# Mutating a minibinder against a MarR family regulator

The surface this binder covered was an arginine-rich helix and a neighbouring patch of mixed polar and hydrophobic side chains, on a MarR family transcriptional regulator from Alphaproteobacteria. Every structure and binding outcome here was computed, not measured.

Target sequence: MSKRLSDSVPGLNAAFTFELSTAGRKMRRLFDGVVREHGLTLSRARALLLLSGHRTWTQAELADALDVEPPSVVRLLDGLERQGMISRSAVEGDRRAKHIELTEPARVQIGHMEEISATVRSRLLEGIDPEDLKIALAVLRQVVSNAEAARSDDADLTAPPADGKDHVRAQ

Starting 80-residue minibinder: SQRYLNLMFELSLLFDKLEELLQFGPDTDFEQAKRVLSKILSTIRQIDEIGGYEEAKPFIEEDMEYAIKLAKEAIEAARQ

Predicted complex (target, then binder):
Amino acid sequence: MSKRLSDSVPGLNAAFTFELSTAGRKMRRLFDGVVREHGLTLSRARALLLLSGHRTWTQAELADALDVEPPSVVRLLDGLERQGMISRSAVEGDRRAKHIELTEPARVQIGHMEEISATVRSRLLEGIDPEDLKIALAVLRQVVSNAEAARSDDADLTAPPADGKDHVRAQ
Amino acid sequence: SQRYLNLMFELSLLFDKLEELLQFGPDTDFEQAKRVLSKILSTIRQIDEIGGYEEAKPFIEEDMEYAIKLAKEAIEAARQ
């Protein structure tokens, strides 16, 4: 079934995007199960991992990185602060911006999550030829780039096609 | 057939969004989650209207079962 679908360009495109969506959801479900065993929600774990990098973050930057609406990130950060995992401080010269910093308890928790994440990734990628993985990575990077370009050109995607009725519905 | 594939893809994206929202646990925006669920149900009805429900049913049931599990956990966590 899927092998025949992948033998043409339109069929390959459909198969690829379906499998990409499926793989992403299955991976997220696996991570969610594991982080819950450590007393975290997936969203809190993802926020902590982002914050563990070598930069400081504002709330707005973190919301953008997590691709969530501002009320959701506010709730998330309030929860992390109540757990003692982060602190927030004002940015000099901007009363509305706050830097988000990890506490020492959070850094310990992040170390454990990073070890688990590495194990989960190793299990997910088991049996894949490294050369195939390199090719897939390049493809995925191009897909991400194309999606970002398409978002910038949103009007083109939402415009009705000039002959849509005859071409689309005829199959 | 093309309308069925388009509806199934839309449904997949909606379940993805619902799961993402519910994985906030105690931090879940339940009003937004309800709105997404409403769109899911509308999309399922459209699939049924074109005769696709029996084919879609195993996928819908798997995704809905997982979403219900997440919702129960999120609701319980929010009560803590």

Binder helices 1 and 3 faced target R25, R28 and R29, while the end of helix 1 and the following loop reached the patch around target L76. Each round mutated the parent sequence, meaning the best design so far, and only gains were carried forward.

## The arginine-rich helix and its flanks

Round 1, D16I/F24L/D27Y/E73P, gave a predicted loss. Binder D16, D27 and E73 had formed salt bridges with target R28, R44 and R36, respectively, and binder F24 had rested on the patch. The mutant could not be placed reliably. Lost charge pairs or a proline in helix 3 could have been responsible.

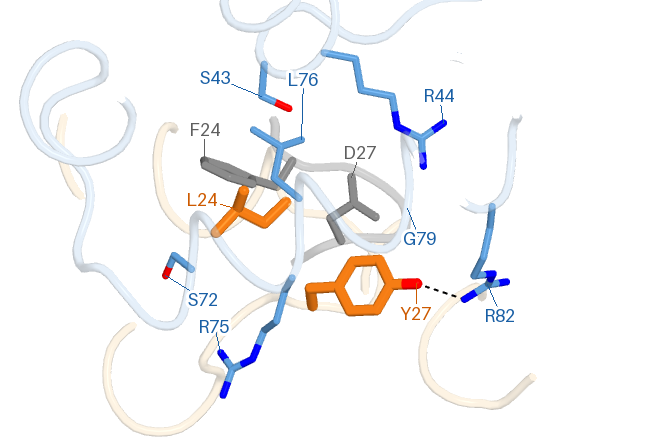
D27Y and F24L, with old side chains gray, new ones orange and target residues, including S43, R44 and L76, blue. Here and below, any dashes link polar atoms that lie close in one sampled model; the text counts only contacts that most of the models share.

Round 2 tried D63R/E73R, a predicted gain that became the parent sequence. In helix 3, binder residue 73 traded a salt bridge with target R36 for one with target D32. Binder residue 63 gave up bridges to target R25 and R29, lying against R25 despite the like charge. The binder shifted, and its E20 paired with target R28. The new pairs may have outweighed the repulsion, but neither mutation was tested alone.

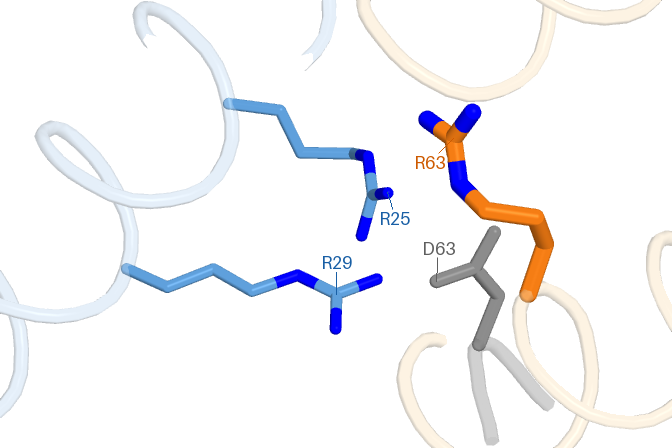
D63R beside target R25 and R29.

Y66V, in round 3, caused a large predicted loss. Both side chains touched target R29 from helix 3, so the contacts alone did not explain it. A broad ring probably covered the arginine better, and valine generally suits helices poorly.

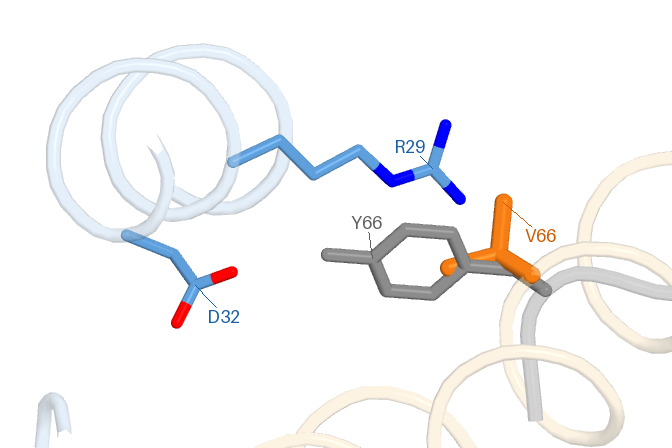
Y66V with target R29 and D32.

In round 4, E62M brought a predicted loss. The helix 3 glutamate had paired with target R29, whereas methionine found no lasting partner, suggesting that the charge was useful.

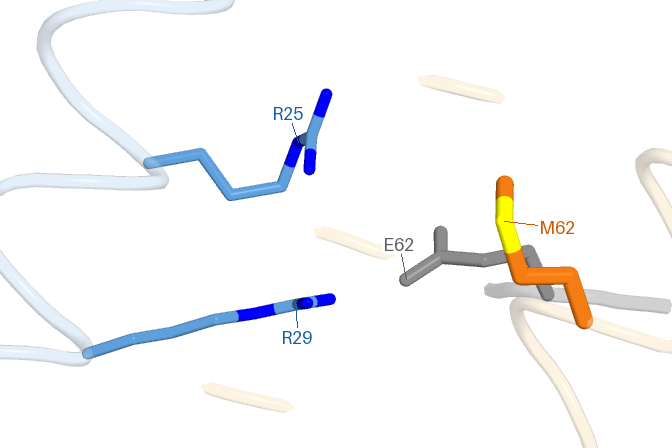
E62M near target R25 and R29.

Round 5 made S12D, for a predicted gain, and it was kept. Serine in helix 1 had only grazed target S21. As the binder shifted, aspartate hydrogen-bonded to that residue and formed a salt bridge with target R25, plausibly a better match for this basic surface.

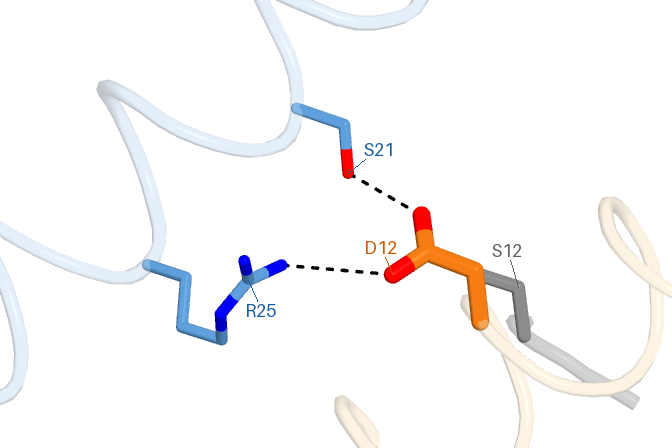
S12D with target S21 and R25.

With E19V, round 6 produced a large predicted loss. The helix 1 glutamate had bridged target R28 and R29, and valine held neither. Binder E20 also lost target R28, so the damage apparently spread beyond one side chain.

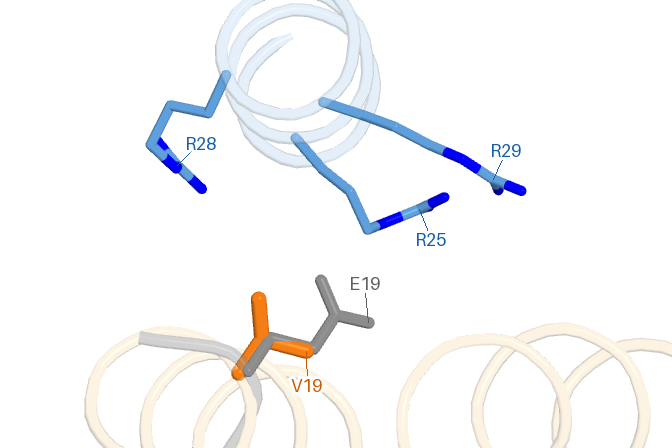
E19V facing target R25, R28 and R29.

Round 7 combined E20V/R35E/Y66R/R73K, and the predicted loss was large. No dependable binding arrangement emerged. Removing binder E20's bridge to target R28 and putting an arginine beside target R29 were plausible causes, though neither was isolated. Binder R35 had made no stable contact, and R73K preserved the charge.

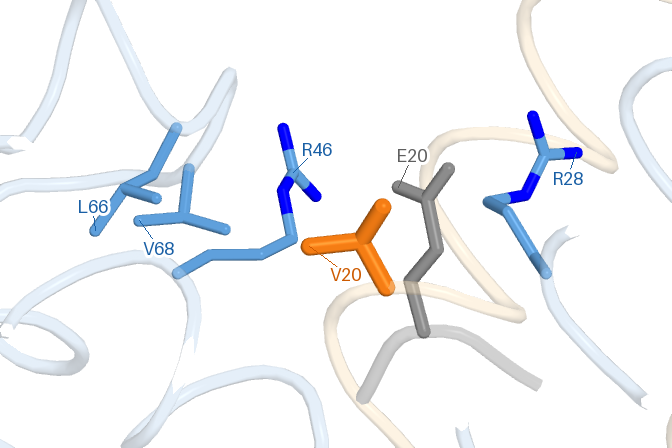
E20V among target R28, R46, L66 and V68.

E19W in round 8 was a large predicted loss. The binder's placement became uncertain. A bulky aromatic thus served no better than valine, pointing to the missing salt bridges with target R28 and R29 as the shared problem.

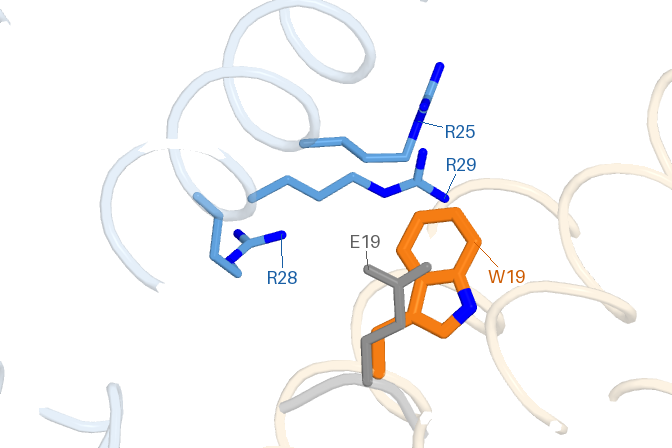
E19W beside target R25, R28 and R29.

## Helix 2, the loop and the patch around target L76

Round 9, K39E, left predicted binding essentially unchanged and was not kept. Neither side chain at this helix 2 position engaged the target steadily, which probably made the charge reversal tolerable, although binder K17 lost a hydrogen bond.

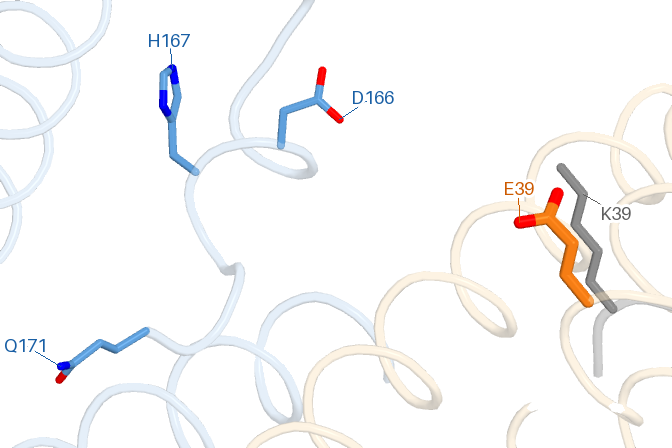
K39E with target D166, H167 and Q171.

Round 10 introduced D27N and suffered a large predicted loss. The loop aspartate had paired with target R44 while lying against target R75 and L76. Asparagine is nearly the same size but neutral, and it yielded no reliable complex, suggesting that the charge anchored this loop.

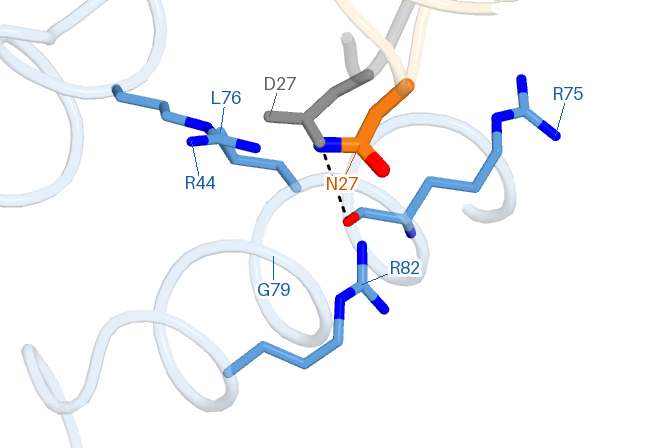
D27N near target R44, R75 and L76.

For K17N, round 11 returned a predicted loss. Lysine had reached from helix 1 to hydrogen-bond with the backbone of target D67, and the shorter asparagine made no steady contact. That bond had also vanished in round 9 without evident cost, so it may not be the whole explanation.

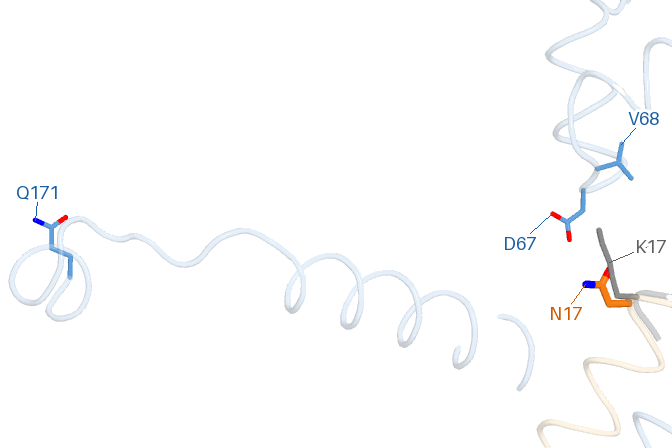
K17N with target D67, V68 and Q171.

Round 12 paired E10L/F24Y, at a large predicted loss. Binder position 10 had no lasting contact either way, and tyrosine retained phenylalanine's neighbours, target S43, V68, S72 and L76. Elsewhere, binder F59 gained target F18, but binder K17 and E20 lost their bonds to target D67 and R28. The added hydroxyl may have disturbed the fit, though E10L could not be excluded.

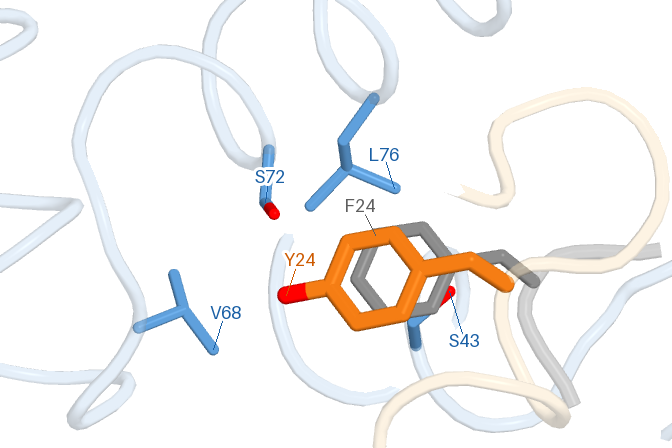
F24Y against target S43, V68, S72 and L76.

## Along binder helices 1 and 3

E19N/T28V/E62K/Y66E led to a large predicted loss in round 13. Binder E19, E62 and Y66 had all contacted target R29, while binder T28 had only brushed target R75. The mutant had no trustworthy placement, perhaps because three partners of one arginine changed together.

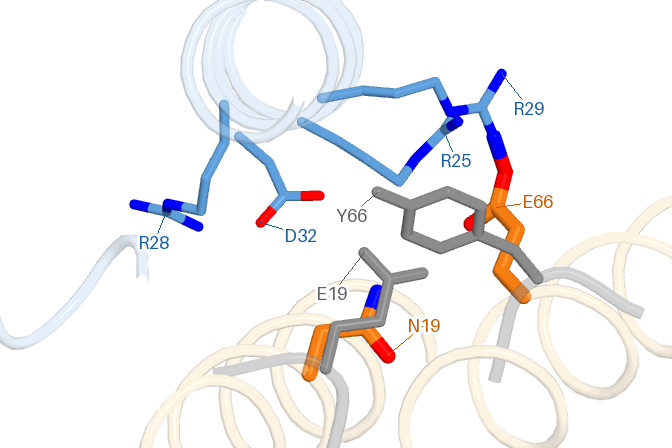
Y66E and E19N around target R25, R28, R29 and D32.

Round 14 tested F24Q, and a large predicted loss followed. Glutamine kept only target S43, giving up target V68, S72 and L76, and binder E20 lost its bridge to target R28. A polar amide was presumably a poor cover for valine and leucine.

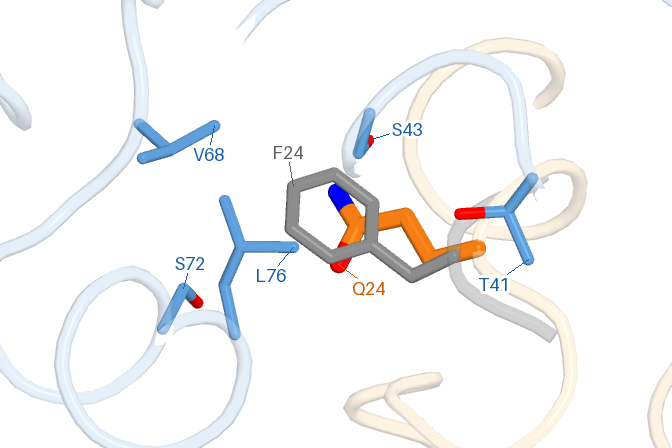
F24Q with target S43, V68, S72 and L76.

In round 15, D16N delivered a predicted gain and joined the parent sequence. This helix 1 position exchanged a salt bridge with target R28 for a hydrogen bond to target S21. Further up the helix, binder L5 settled against target V9 and P10, and binder F9 against target F18. That extra hydrophobic contact may have more than repaid the lost charge pair.

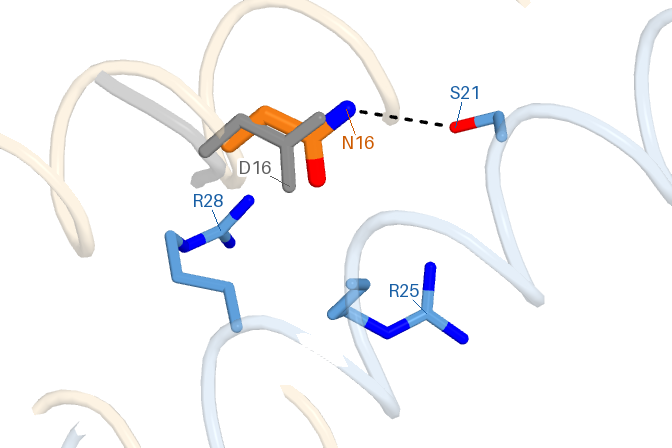
D16N near target S21, R25 and R28.

Round 16, E19S/E20N/P26K/Y66M, ended in a large predicted loss. The complex could not be modelled with confidence. Two binder acids that had paired with target R28 were gone, as was the ring on target R29, and lysine replaced a loop proline near target R44. Any of these could have contributed.

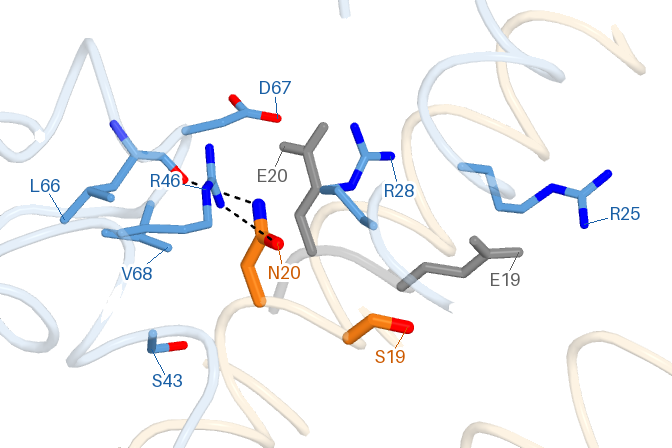
E20N and E19S with target R25, R28, R46 and D67.

Round 17 brought L5V/Q23M/F24M/F59Y, a predicted gain, and all four were kept. Binder V5 retained target V9 and P10 and added target F18. Binder M23 lost glutamine's hydrogen bond to target R28 and its contact with target L42, but lay along target R28, R29 and D32. Binder M24 preserved the patch contacts, and binder Y59 stayed on target L5. Better nonpolar packing was a reasonable inference, with no single mutation earning the credit.

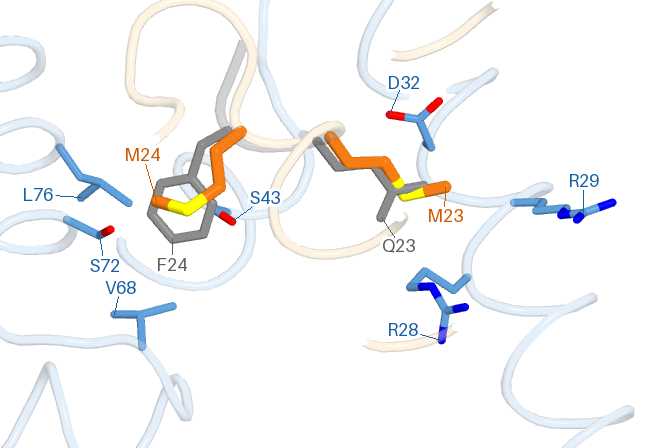
Q23M and F24M beside target R28, R29, D32, V68 and L76.

## What this target wants from a binder

The best design came from round 17. It carried L5V/S12D/D16N/Q23M/F24M/F59Y/D63R/E73R, with a confidently modelled interface and a large predicted gain over the start.

Final sequence: SQRYVNLMFELDLLFNKLEELLMMGPDTDFEQAKRVLSKILSTIRQIDEIGGYEEAKPYIEERMEYAIKLAKRAIEAARQ

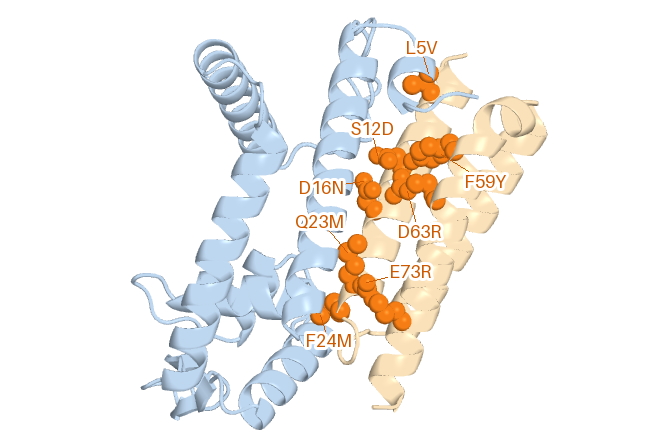
The whole final complex, with the target pale blue, the binder pale orange and side chains that differ from the start as orange spheres.

The predictions favored acids at specific binder positions: E19 between target R28 and R29, D27 at target R44, E62 at target R29, and D12 near target S21. Binder E20 also paired with target R28, though it was never mutated alone. Negative charge was not preferred everywhere. Neutral asparagine did better at binder position 16, finally hydrogen-bonding to target S21 and R28, and binder R63 and R73 together outperformed two acids.

Around those polar contacts, the models favored tyrosine at binder position 66, lysine at 17, and phenylalanine or methionine at 24 to cover target V68 and L76. Binder V5, M8, F9 and Y59 supplied hydrophobic contact near the target's N-terminus.

The changes predicted to be worth avoiding were removing the charge at binder positions 19, 27 or 62, putting glutamine at 24, and shortening 66 to valine or 17 to asparagine.